# Designing a minibinder for a Microgenomates four helix bundle protein

Target sequence: MEKYDLTDQLSRSCKAIPRLIAEGYAKRHQKFGFQKYLDDALAESNETIVSLEQTKDIYGSFIDKNLCEELVKKYDILSKQIYTLRMAWRNFNV

Starting minibinder, 90 residues: EEEEEAEQLQALLEFTKEDIEEIEEEIEELEEEAKDEELKELLEAAKKKLKKKKRKLKKGGNGDDDVIDDIIEVQILKIILNVLNILPII

A model of the two together, with the target as the first chain:
């Protein structure tokens, strides 16, 4: 069922984002090291939002639409948090 | 411009101090619900680091690179916690 494809994608996204941030922070003293990984983490979060919206639009009768909407809200908050961290790091690392 | 960034840093520091207690509570809740041993280890490590930062910030760790790193690390933990709140829903 399409639920398994979405679950697998969400699981990979949830693991990728913390991994990217942790790797970037470990490299924060290299030129552009953290910023690049933060950009990648932000892209991952935004791509997951798109996947959730597409799944809701295409497969809404097979899934819980309220769950998809809740996940979109949580990832939207996550994207904003990553973006805020990215901007703060840029300002401090001039 | 430098004075503007110092004001932003001070505001972020105040916000970070208030967030630490909420983050500690969320970590404990996630530890109780965690089924993945790898997740439990990450949460314990994060909790230990957060307690150290709480003590350091309470002492008034002033005005150098360590404060900036501490602020960034708390914001990283906040992001990780948000991700971990998403994971059980999946």

The site on this four helix bundle protein is largely helical and hydrophobic, and the binder lays its third helix along it. That helix starts near target Y25, R28, W89 and F92, passes I21, L78, Q81 and L85, and ends near C14, K74, L71 and L10.

All structures and binding effects here are computed, not measured in a laboratory. Substitutions always refer to the binder, and each candidate is compared with the parent sequence, meaning the best design up to that point.

## Along the third helix

Per the model, I72Y+V83T moves binding downward. In the parent, I72 nestles among target Y25, F34, L85 and W89, and V83 meets target C14, P18 and L78. The candidate has no reliable placement, but a bulky phenol and a polar threonine could each disturb these greasy patches.

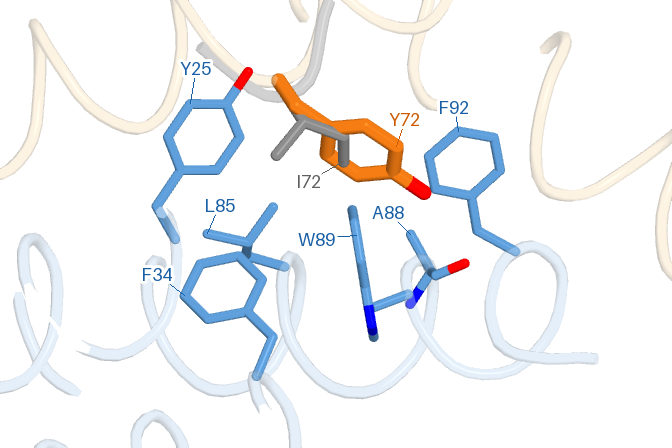
I72Y near target Y25, F34, L85 and W89, with the old side chain gray, the new one orange and target residues blue. In every panel, a dashed line is a polar contact in that particular model; the text goes by what most predictions agree on, which may be fewer bonds.

With I89A+I90Q, predicted engagement of the target persists about unchanged. Alanine gives up I89's contacts with target L67, L71 and K74, and Q90 leaves target L10 to graze K15. Binder L87 picks up L10 and N85 gains a backbone hydrogen bond with target K74, which may compensate.

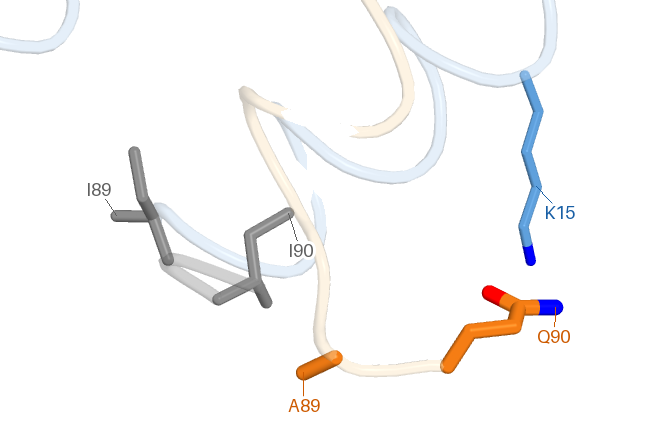
I89A+I90Q near target K15, with the old binder laid onto the new pose.

Looking at D69E+I76Q, the computed verdict is unfavorable, and the pose is uncertain. D69 forms a salt bridge with target R28, while I76 rests against target I21 and Y25. Glutamate keeps the charge, so I suspect the polar glutamine more, though the two are not separated.

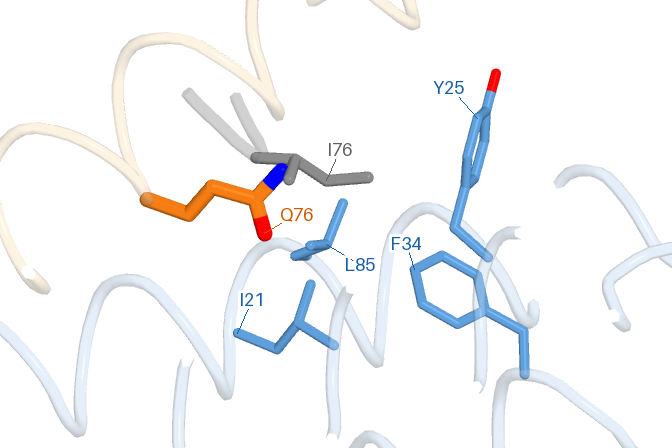
I76Q near target I21, Y25, F34 and L85, with the variant laid onto the parent's pose.

Modelled binding after Q75E+V83L moves neither up nor down. Leucine keeps valine's target partners C14, P18 and L78 and adds I17, whereas E75 only brushes target L85, which glutamine lies against. Position 83 apparently has room for a larger hydrophobe.

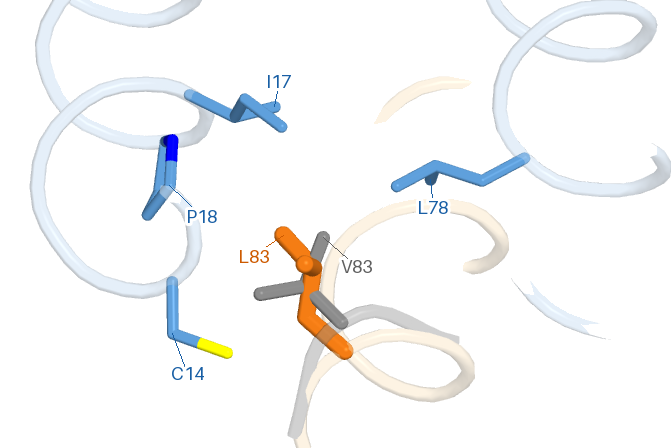
V83L beside target C14, I17, P18 and L78.

With N82T+L87M, predicted engagement intensifies. Threonine preserves asparagine's hydrogen bond to target Q81 and adds contact with L78, while methionine stays against target C14. A hydroxyl paired with a methyl plausibly suits this boundary between polar and greasy surface, though either substitution could be responsible. Both enter the parent sequence.

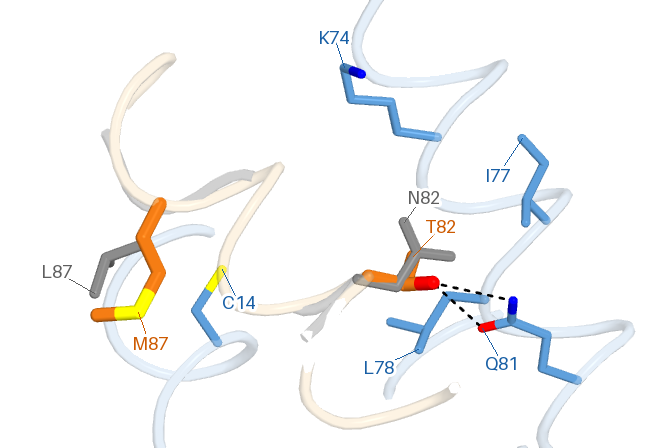
N82T+L87M near target C14, L78 and Q81.

For E73I+I86F, the computed verdict is strongly unfavorable, with no dependable pose. Isoleucine cannot make E73's hydrogen bond to target Y25, and phenylalanine may crowd the space I86 fills among target C14, K74 and Y75.

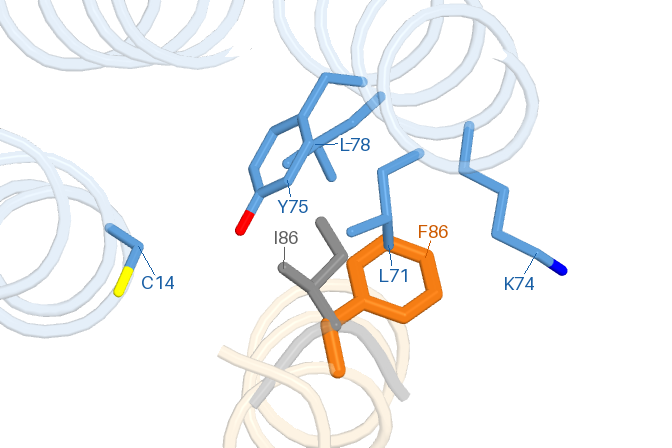
I86F among target C14, L71, K74, Y75 and L78.

## Around the aromatic patch and the far tip

Per the model, I72L+Q75K moves binding upward. Leucine keeps the target partners isoleucine has in this parent: Y25, L85, W89 and F92. Where Q75 only skims target L85, lysine lies along T84, L85 and A88, probably using its long aliphatic stem. Binder I71 also gains target F92, and I76 gains L85. The pair shares the credit and is carried forward.

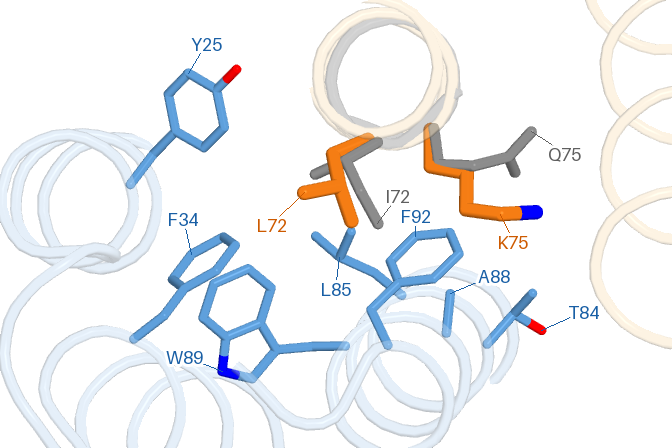
I72L+Q75K beside target Y25, T84, L85, A88, W89 and F92.

With I71T+E73K, predicted engagement wanes sharply, and the binder cannot be placed reliably. Threonine offers target F92 less hydrophobic surface than I71 does. Lysine replaces the carboxylate that bonds to target Y25 and brings positive charge near R28. Both large losses so far remove E73, which suggests that it matters.

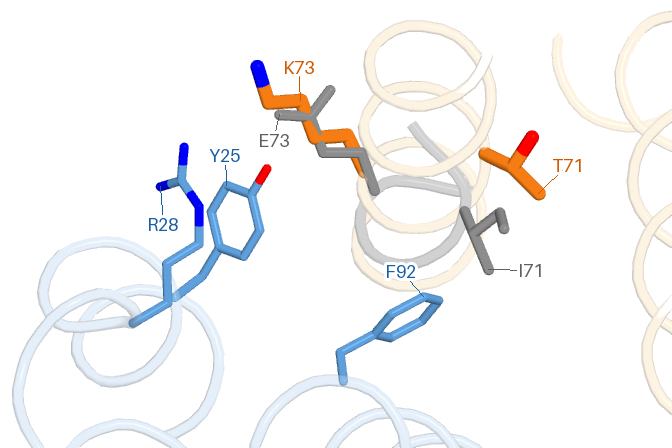
I71T+E73K near target Y25, R28 and F92.

Looking at D69W+N85Y, the modelled verdict is heavily unfavorable. Tryptophan cannot keep D69's salt bridge to target R28, and tyrosine adds bulk where N85 lightly touches target K74. Without a trustworthy pose, the lost charge pair is only my leading suspect.

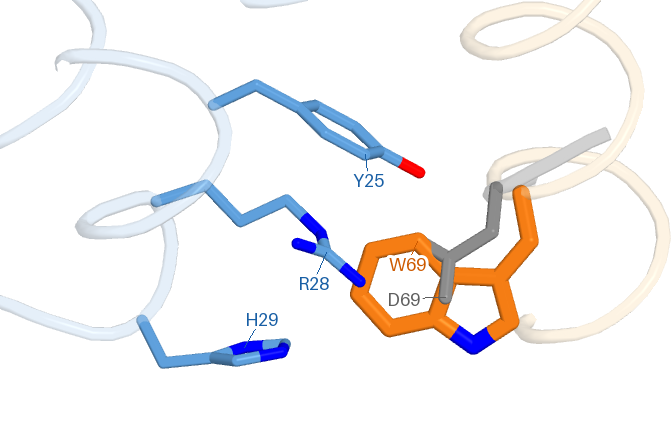
D69W near target Y25, R28 and H29, with the variant laid onto the parent's pose.

Computed binding after I68L+I90T moves far downward, again without a reliable pose. In the parent, I68 leans on target F92 and I90 on target L10. Leucine is a mild change, and position 90 has already tolerated a polar residue, so the contacts do not explain a drop this large.

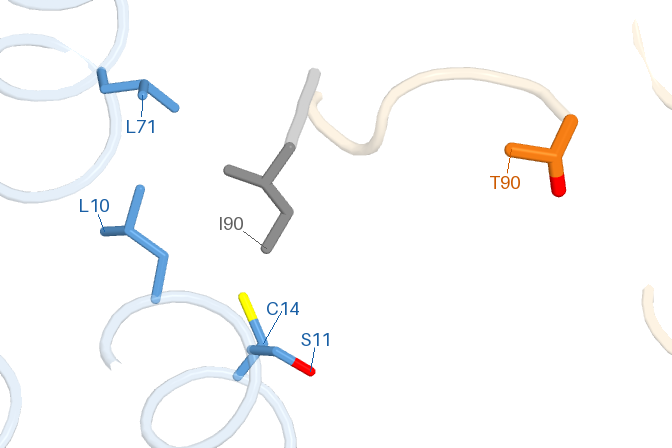
I90T near target L10, S11, C14 and L71, with the variant laid onto the parent's pose.

With D69Y+I86S, predicted engagement falls away steeply and the placement is uncertain. The salt bridge to target R28 is no longer possible, and serine is probably too small and polar to cover target C14, K74 and Y75 as I86 does. Either loss could account for the result.

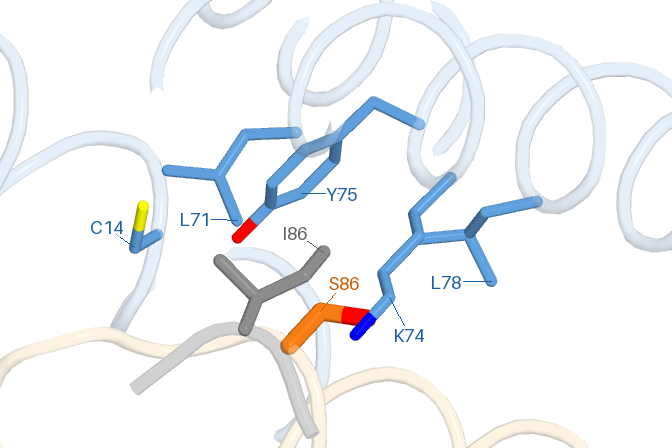
I86S among target C14, L71, K74, Y75 and L78.

## The helix end beside target K74

For P88I+I89A, the computed verdict is favorable. Position 88 makes no lasting target contact with either residue. Alanine drops I89's contacts with target L67, E70 and L71 but keeps K74. Binder N85 now lies against K74 and hydrogen bonds to it, while K75 loses target T84. Removing a proline may let the last helical turn settle, although the pair leaves that unproven. Both substitutions are kept.

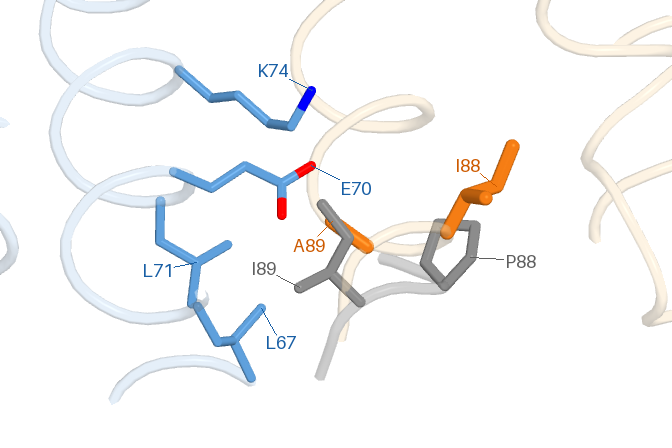
P88I+I89A near target L67, E70, L71 and K74.

Per the model, K78R+N85D moves binding neither up nor down. Arginine makes fuller contact with target Q81 than lysine does, and aspartate turns the hydrogen bond with target K74 into a salt bridge. Exposed charge pairs often gain little because water competes for them, which may apply here. The parent stays as it is.

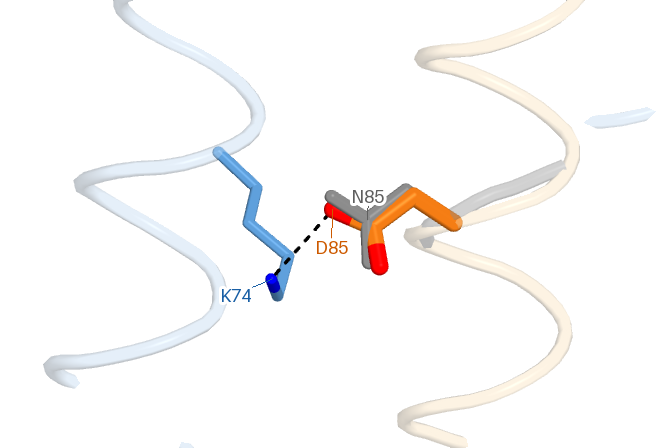
N85D beside target K74.

With K78R+N85D+I90Q, predicted engagement intensifies. R78 and D85 behave as in the previous candidate, so I90Q is what tips the balance in this background. Glutamine touches target L10 and L71 just as isoleucine does, leaving no obvious explanation in the contacts. Perhaps its amide better suits a chain end open to water. All three join the parent sequence.

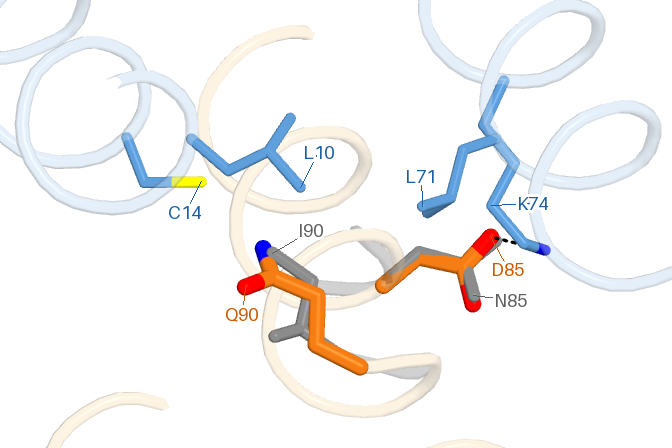
N85D+I90Q near target L10, C14, L71 and K74.

## The region around target F92 and the first helix

Looking at L72Y+D85E, the modelled verdict is unfavorable. E85 keeps the salt bridge to target K74. Tyrosine retains target W89 but trades Y25 and F92 for L85 and A88, hydrogen bonding to the A88 backbone. Binder I71, K75 and I76 lose target F92, A88 and L85 respectively, and new contacts from D69 to the target Y25 backbone and from I76 to F34 apparently fail to compensate. Both candidates with Y72 lose ground, suggesting that the ring fits poorly, though it is never tested alone.

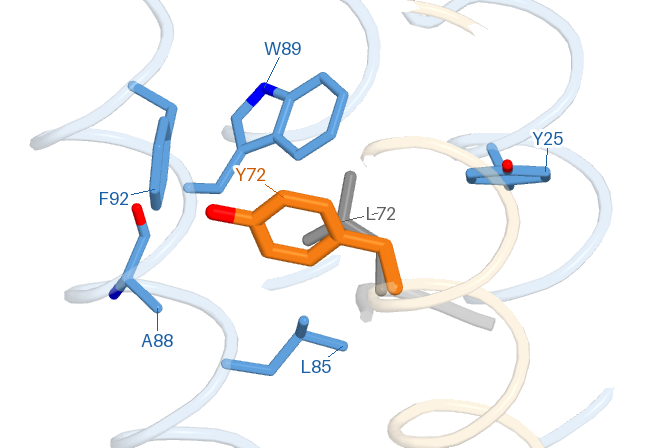
L72Y among target Y25, L85, A88, W89 and F92.

Computed binding after L9I+L12E holds about level. On the first helix, I9 meets target F92 more fully than leucine does, and E12 still touches it as L12 does. This edge of the interface seems forgiving.

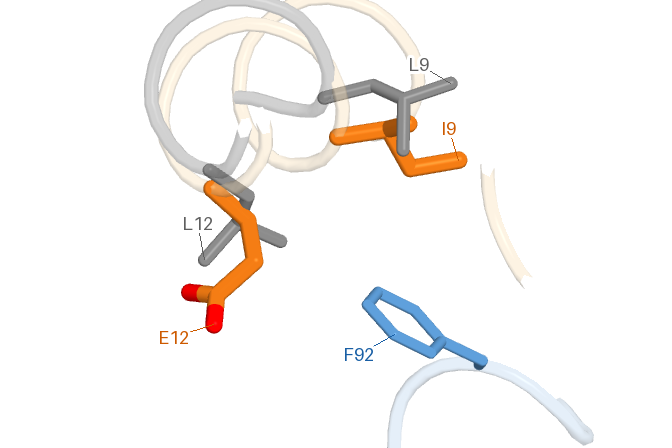
L9I+L12E beside target F92.

With Q8L+D19A+G63S, predicted engagement persists essentially unchanged. Positions 8 and 19 in the first helix and 63 in a loop have no stable target contact before or after, which probably explains the indifference.

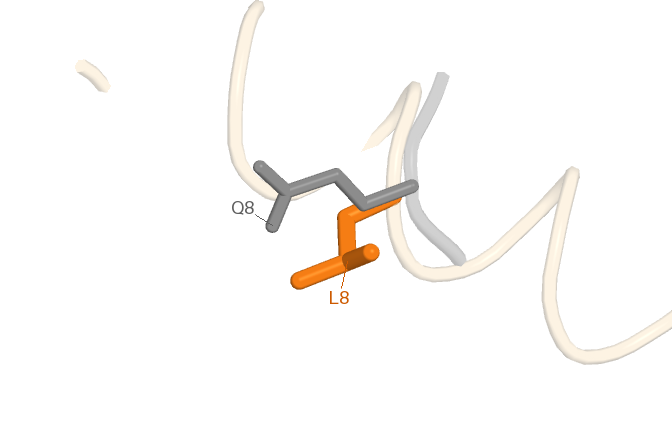
Q8L, with no target residue close enough to be drawn.

## What this target wants

The best design overall carries I72L+Q75K+K78R+N82T+N85D+L87M+P88I+I89A+I90Q. It is predicted to bind far better than the start, with a confidently modelled interface.

Final sequence: EEEEEAEQLQALLEFTKEDIEEIEEEIEELEEEAKDEELKELLEAAKKKLKKKKRKLKKGGNGDDDVIDDILEVKILRIILTVLDIMIAQ

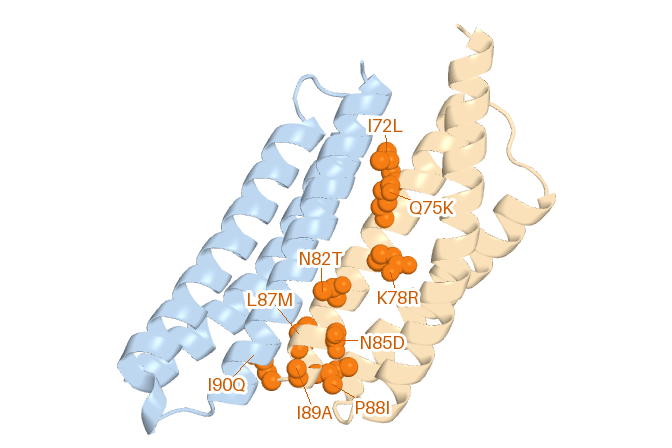
The whole final complex, with the target pale blue, the binder pale orange and side chains that differ from the start as orange spheres.

The predictions favor an aliphatic stripe along the binder's third helix. I68, I71 and L72 cover the aromatic patch around target F92, I76 and I79 meet target I21 and L85, and V83, I86 and M87 gather around target C14. Position 83 also accepts leucine.

Beside that stripe, they favor D69 facing target R28, E73 bonding to target Y25, and T82 bridging target L78 and Q81. A long side chain such as K75 lies well along target L85 and A88. Toward the end, the favored combination has aspartate or asparagine at 85 beside target K74, no proline at 88, a small residue at 89 and glutamine at 90.

The predictions disfavor candidates that replace D69 or E73, put aromatic rings at 72, 85 or 86, introduce polar residues at 71, 76, 83 or 86, or combine I68L+I90T. These warnings come from paired substitutions, so the blame on any single position remains an inference.